Researcher: A lone tyrosine stands out among the mostly small or aliphatic residues of this site on a Shewanella fimbrial protein.

The target is: MMKLTKLSLICLTVASTGLIPLTSYAAPNDITFIGEVNANTCAVDINGDAVSPVVLLPTVSEVDLSAVGSEAGVTEFSININGCDGTSFTAGILFNSGLTDGAGNLSNTGTAGNVSVALTKDAGANFDFTSGSHEDTSAFVITAPDDSGSEVYQAKYRSEAGGATAGTVIATVNYAITYY

The starting minibinder, 68 residues long, is: EKKIYKLKDLDIKLPIDYDESDIEGVYESEDGKLIAIRIDGELYIYNLKTKKLIVTAEPSSLAGFISN

Folding the sequences together gives this model.
Amino acid sequence: MMKLTKLSLICLTVASTGLIPLTSYAAPNDITFIGEVNANTCAVDINGDAVSPVVLLPTVSEVDLSAVGSEAGVTEFSININGCDGTSFTAGILFNSGLTDGAGNLSNTGTAGNVSVALTKDAGANFDFTSGSHEDTSAFVITAPDDSGSEVYQAKYRSEAGGATAGTVIATVNYAITYY
Amino acid sequence: EKKIYKLKDLDIKLPIDYDESDIEGVYESEDGKLIAIRIDGELYIYNLKTKKLIVTAEPSSLAGFISN
């Protein structure tokens, strides 16, 4: 009787603290699993390097990046998939960066000032990394029995503020294949 | 092959002791002004004209130089 009454009152008062374990019960939706076989996995590389690829941009002058929003040093790189399982599928490329310049470019961690790195496809609009990622959702359309594909992207220097200063440029982007 | 031969001919000196078997990758810019060498997860980017060196451990890297 007292314990049941106390337990009832405790349930009301413990809702803020004692129910934390019960919230873990409410998370059974996050479970998992499980016995699925993914048939659409390919090997991936950038310019033939699958481990830690590097894209080297040309040396440009401060003058080439003096104007607000100026761009220079456009450099192509390819992302290739191969050894796919011979099935038909569509795949995207998800680019991720944790270091962006607040205008959607990849931040420079080198010594050059007022310069970032921008990415594009087909000389189109610059990728926007403001949310931390950009996806090319239809990079690869593979039709059986084909088991490989290639897409070309561009990297370039960009000076949002203008007045880029001499120095080194280092930027990082991660990539992954997304299967649809 | 060709890249390893060019490296030896360019007399590039790195601030570390290394063995040829420690080289994980060699990269060259299209304008021929930059060489990058990956050793022990470190990337050594060398500007052949200015003799400037960058060292970084970033996994997928985009790199270059802005000149005066």

How do they meet?

Modeller: Every structure and outcome here is a computed prediction, with nothing measured. Binder residues 61 to 67 run between two target segments, roughly Pro53 to Glu62 and Gly167 to Ala171, making backbone hydrogen bonds to both. The tyrosine, target Tyr157, meets binder Phe65 and Ile66. Other binder strands cover the nearby surface.

Researcher: What does the first step, I45W+S61P, do?

Modeller: It is computed to be unfavorable, with no reliable placement of the binder. Binder Ile45, in the third strand, only grazes target Ile170, while Ser61 makes backbone hydrogen bonds to target Pro53 and Val55. Proline lacks the amide hydrogen for such pairing, a plausible cause, though the bulky tryptophan may contribute.

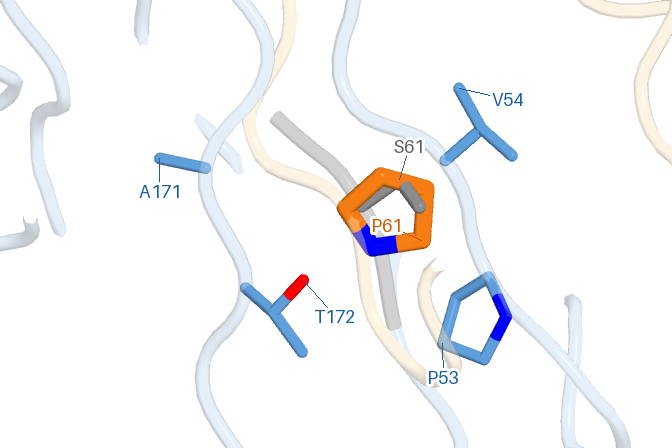
S61P, with the variant laid onto the earlier pose near target Pro53, Val54, Ala171 and Thr172; the old side chain is gray, the new one orange and the target blue. Dashes in these pictures mark polar contacts in a single prediction; the text follows the consensus of the predictions, so the two can differ.

Researcher: And R38F, in the second strand?

Modeller: That is computed to be unfavorable, and the complex becomes uncertain. Binder Arg38 lies against target Ser52 and hydrogen-bonds to its backbone. A phenyl ring cannot donate that bond, so this spot probably wants a polar group.

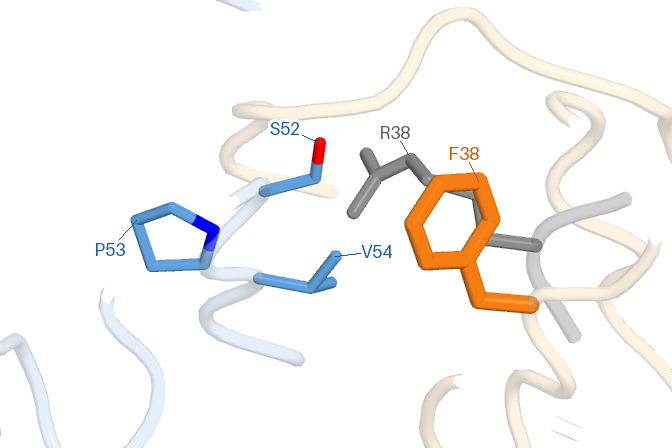
R38F beside target Ser52, Pro53 and Val54.

Researcher: What about I54R, in the fourth strand?

Modeller: It too is computed to be unfavorable, leaving no trustworthy binding mode. Binder Ile54 rests on target Thr168. A compact, branched side chain suits a strand, and a long, charged arginine may cover the threonine poorly.

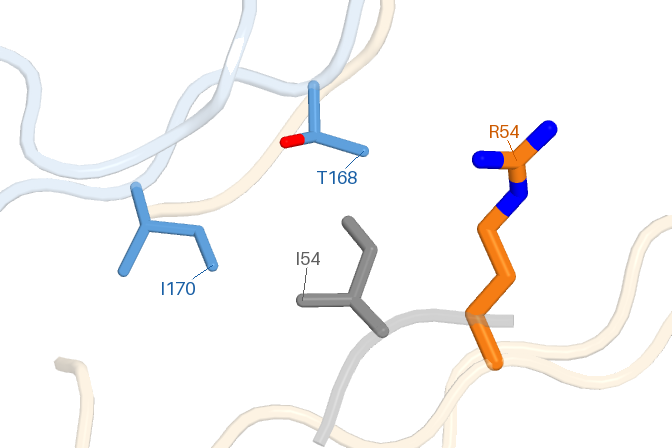
I54R near target Thr168 and Ile170.

Researcher: How does D31Y+F65W fare?

Modeller: The pair is computed to be unfavorable, and the binder's position is unresolved. Binder Asp31, in a loop, touches target Pro58 and hydrogen-bonds to the backbone of Thr59. Binder Phe65 lies against target Thr59, Gly167 and Thr168. Either larger side chain could crowd this region.

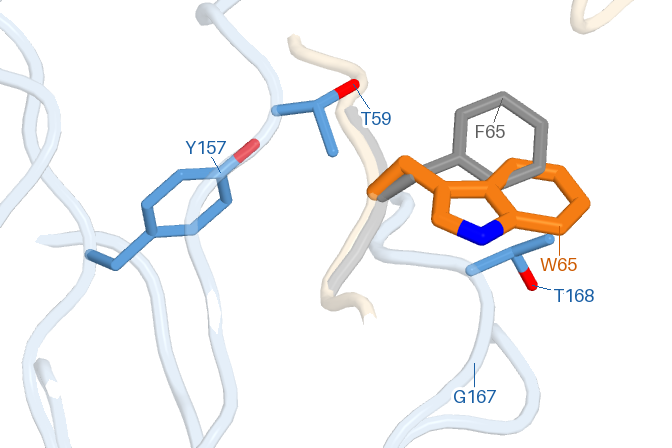
F65W among target Thr59, Tyr157, Gly167 and Thr168.

Researcher: And D31E alone?

Modeller: That is computed to be about neutral. Glutamate keeps the aspartate's contacts and adds packing and a hydrogen bond with target Thr59, which binder Lys33 now touches too. The extra contacts bring no clear benefit, so the working design keeps Asp31.

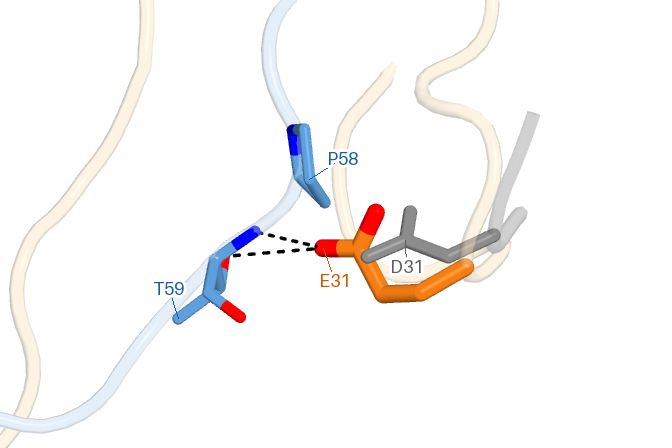
D31E next to target Pro58 and Thr59.

Researcher: What happens with D31T+F65Q?

Modeller: This step is computed to be unfavorable, without a dependable pose. Threonine may be too short to reach the backbone of target Thr59, and glutamine gives up the flat ring lying over target Gly167. Their effects cannot be separated.

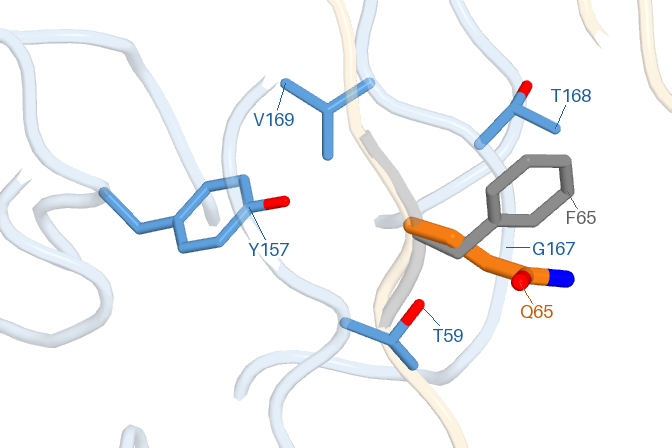
F65Q with target Thr59, Tyr157, Gly167, Thr168 and Val169.

Researcher: What about F65Y by itself?

Modeller: It is computed to be favorable and enters the working design. Like phenylalanine, tyrosine covers target Thr59, Gly167 and Thr168, and its backbone still bonds to target Val60 and Tyr157. The hydroxyl may suit these polar surroundings, but no new contact explains the gain.

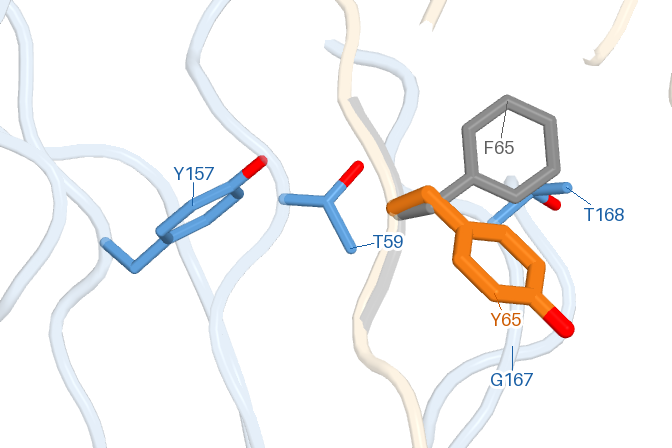
F65Y against target Thr59, Tyr157, Gly167 and Thr168.

Researcher: And E28T, in the first strand?

Modeller: The substitution is computed to be unfavorable, with the docking now in doubt. Binder Glu28 only brushes target Leu56, so the contacts offer little explanation. The effect might arise within the binder's own fold.

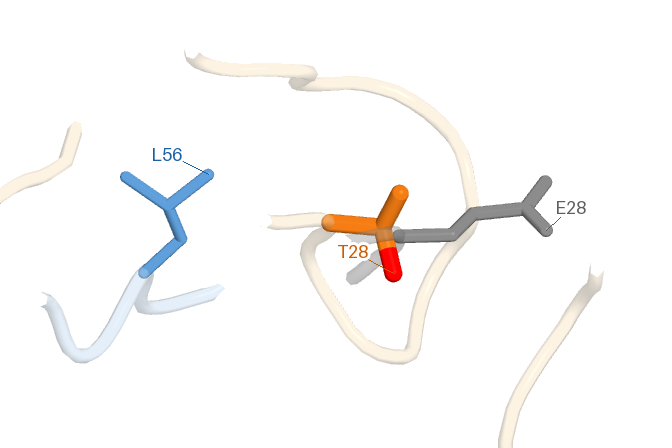
E28T near target Leu56.

Researcher: How about L62I+A63V, in the fifth strand?

Modeller: Together they are computed to be unfavorable, and no convincing complex emerges. Binder Leu62 touches target Val55 and Thr172 and pairs with the backbone of Ala171, while binder Ala63 pairs with target Val55 and Leu57. Adjacent branched side chains may be too much for this closely held stretch.

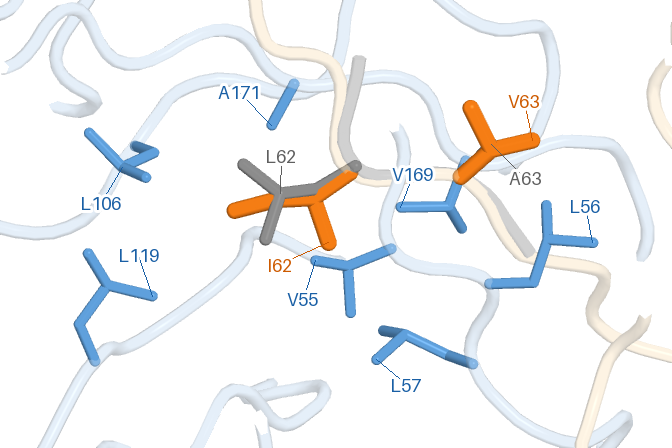
L62I+A63V amid target Val55, Leu56, Leu57, Leu106, Leu119, Val169 and Ala171.

Researcher: And V55E+L62I?

Modeller: This combination is computed to be favorable, and both substitutions are carried forward. Binder Glu55, in the fourth strand, keeps the valine's contacts with target Thr168 and Ile170 and adds a hydrogen bond to Thr168. Binder Ile62 retains target Val55 and the backbone bond, trading target Thr172 for the more hydrophobic Leu57 and Val117. Either could help. Since isoleucine is accommodated here, A63V becomes the likelier problem in the previous step.

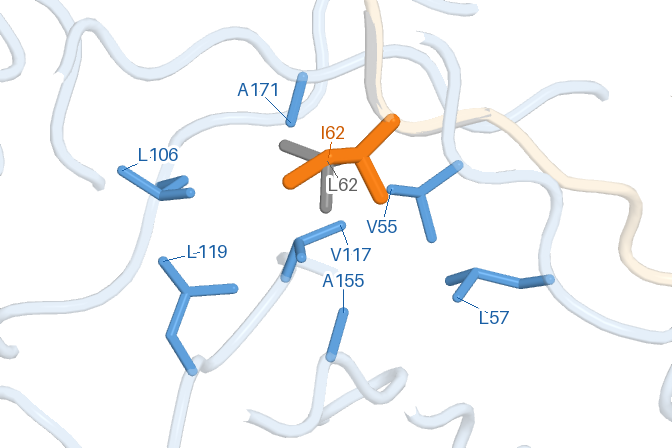
L62I surrounded by target Val55, Leu57, Leu106, Val117, Leu119, Ala155 and Ala171.

Researcher: What does R38K+S60G do?

Modeller: It is computed to be strongly favorable, and the working design takes both. By now binder Arg38 forms a salt bridge with target Asp49. Lysine preserves that and the bond to the backbone of target Ser52, and also reaches the backbone of Val51. In the loop before the fifth strand, binder Ser60 simply touches target Ser52, whereas Gly60 makes backbone hydrogen bonds with Ser52 and Pro53. Glycine's flexibility may let the pairing extend, and binder Ile62 gains target Ala155. Neither substitution can be credited alone.

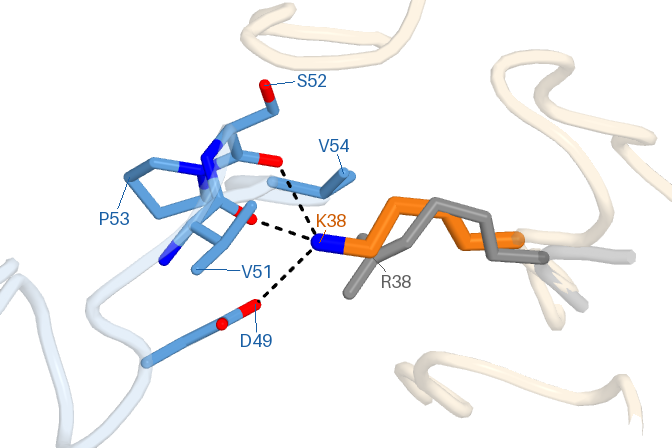
R38K beside target Asp49, Val51, Ser52, Pro53 and Val54.

Researcher: And A57I, in the fourth strand?

Modeller: That is computed to be strongly unfavorable. Both side chains touch target Ile170, but binder Tyr27 loses target Leu56 and binder Glu55 stops packing against target Thr168. New contacts from binder Pro59 to target Ser52 and binder Ile66 to target Thr165 do not compensate. The added bulk seems to shift the binder.

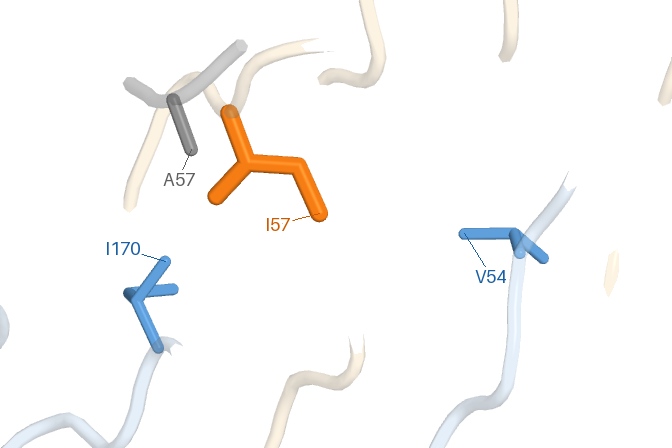
A57I near target Val54 and Ile170.

Researcher: What about S61Q?

Modeller: It is computed to be unfavorable by a wide margin. Glutamine keeps the backbone bonds to target Pro53 and Val55, and even adds contact with target Ile170 and a hydrogen bond to Thr172. Those contacts do not explain the loss, though a longer side chain may be awkward to fit here.

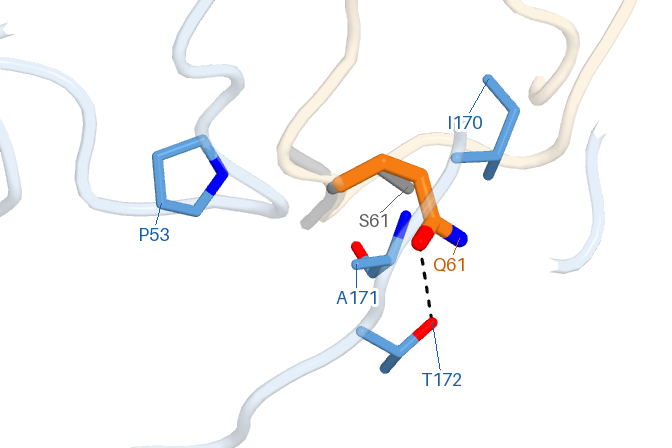
S61Q with target Pro53, Ile170, Ala171 and Thr172.

Researcher: How does S29L+D31T, in the loop after the first strand, turn out?

Modeller: The pair is computed to be strongly unfavorable. Binder Leu29 touches target Leu56, as serine does, and its backbone bonds to target Thr59. But binder Thr31 has no lasting contact, giving up the aspartate's hold on target Pro58 and Thr59. Binder Tyr27 also loses target Asp49 and Val54, while binder Pro59 picks up target Ser52. Either substitution might displace this face of the binder.

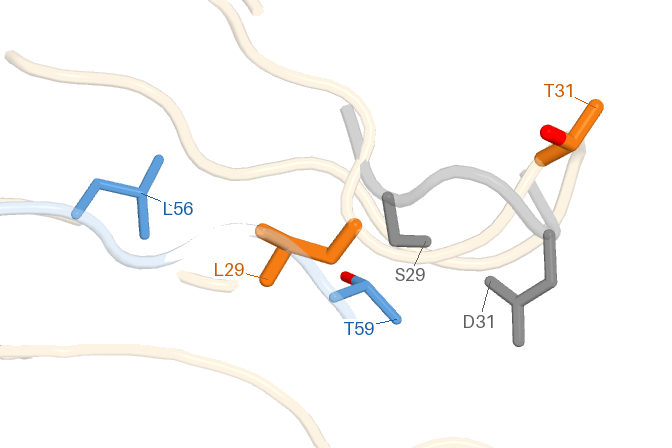
S29L+D31T near target Leu56 and Thr59, with the old binder laid onto the new pose.

Researcher: And E55N+N68A?

Modeller: This step is computed to be very unfavorable. Binder Asn55 still touches and hydrogen-bonds to target Thr168, but loses target Ile170. At the binder's C-terminus, alanine and asparagine alike only skim target Glu62 and Ala166. That points toward the lost reach or charge at position 55, without isolating it.

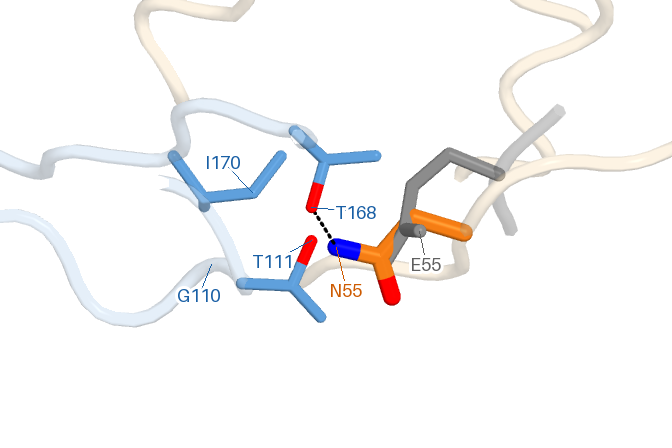
E55N near target Gly110, Thr111, Thr168 and Ile170.

Researcher: What about E1Q, at the N-terminus?

Modeller: It is computed to be favorable and joins the working design. Binder Glu1 has no persistent target contact, whereas glutamine settles against target Val55 and hydrogen-bonds to the backbone of Leu56. Its neutral amide can donate a hydrogen bond and may approach this acidic target more easily.

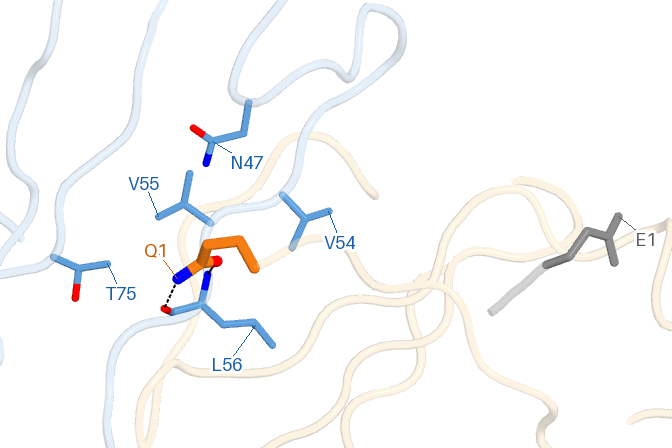
E1Q with target Asn47, Val54, Val55, Leu56 and Thr75, the old binder laid onto the new pose.

Researcher: And S61Q with Gln1 in place?

Modeller: Again it is computed to be strongly unfavorable. Glutamine reaches target Ile170 and Thr172 as before, but now the backbone bond to target Pro53 is lost, and binder Tyr27 leaves target Leu56. This supports the idea that a longer side chain strains the pairing.

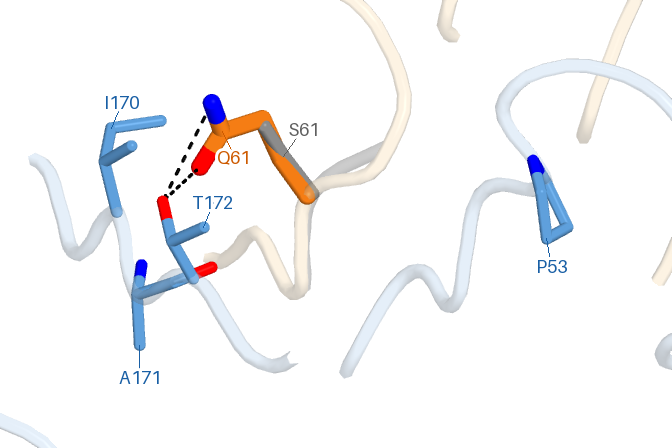
S61Q beside target Pro53, Ile170, Ala171 and Thr172.

Researcher: What does Y27D+L43V do?

Modeller: It is computed to be unfavorable. Binder Tyr27, in the first strand, spans target Asp49, Val54 and Leu56 and hydrogen-bonds to Asp49. Aspartate only grazes the hydrophobic pair and may repel Asp49. Binder Val43, in the third strand, keeps the leucine's contact with target Val54 and adds Ser52. Nearby contacts reshuffle: binder Lys38 loses target Val51, binder Ala57 loses target Ile170, and binder Gly60 trades target Ser52 for Val173. Losing the ring is a plausible cause, but the valine may share responsibility.

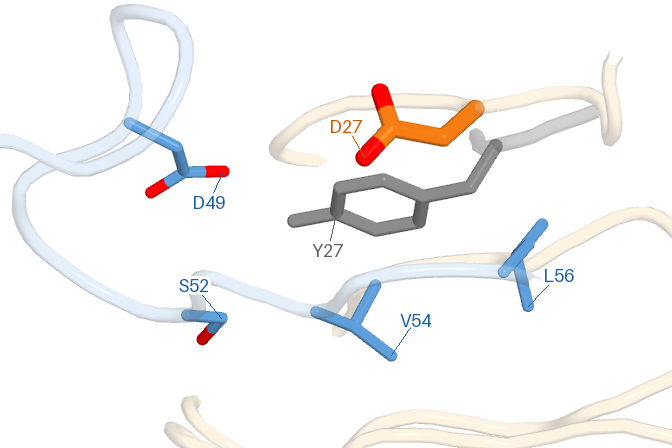
Y27D near target Asp49, Ser52, Val54 and Leu56.

Researcher: Which design is best overall?

Modeller: The working design, carrying E1Q+R38K+V55E+S60G+L62I+F65Y. It is computed to be much more favorable than the start, with a confidently predicted interface.

Its sequence is: QKKIYKLKDLDIKLPIDYDESDIEGVYESEDGKLIAIKIDGELYIYNLKTKKLIETAEPGSIAGYISN

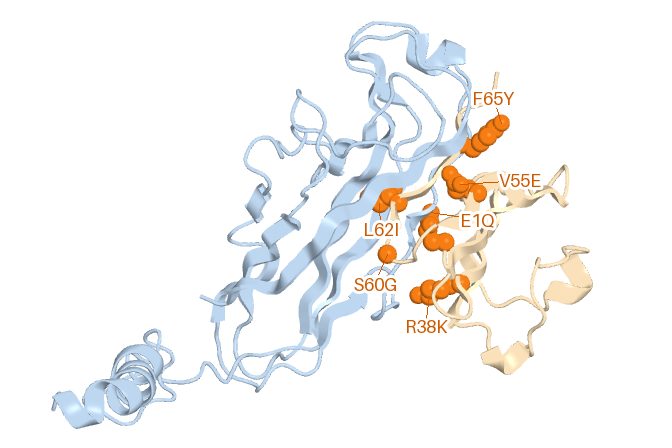
The whole final complex, with the target pale blue, the binder pale orange and side chains that differ from the start as orange spheres.

Researcher: So what does this target want from a binder?

Modeller: The predictions favor backbone pairing along binder residues 60 to 67, with glycine at 60 and 64 and small side chains at 61 and 63. Branched hydrophobic residues suit position 62, facing target Leu57, Val117 and Ala155, and position 66, beside target Tyr157 and Val169. Tyrosine is preferred at 65, over target Gly167.

Around that strand, they favor lysine at binder position 38 and tyrosine at 27 near target Asp49, an acidic residue at 31 by target Thr59, and glutamine at 1. Over target Thr168 and Ile170, they favor binder Ile54, Glu55 and a small Ala57.

They argue against added bulk at binder positions 57 and 61, phenylalanine at 38, arginine at 54 and threonine at 28. Proline in the pairing strand and shorter side chains at 27, 31 and 55 also look risky, although those appear only in combinations. Extra contacts alone are a poor guide here, especially when they disturb the backbone pairing or the packing around it.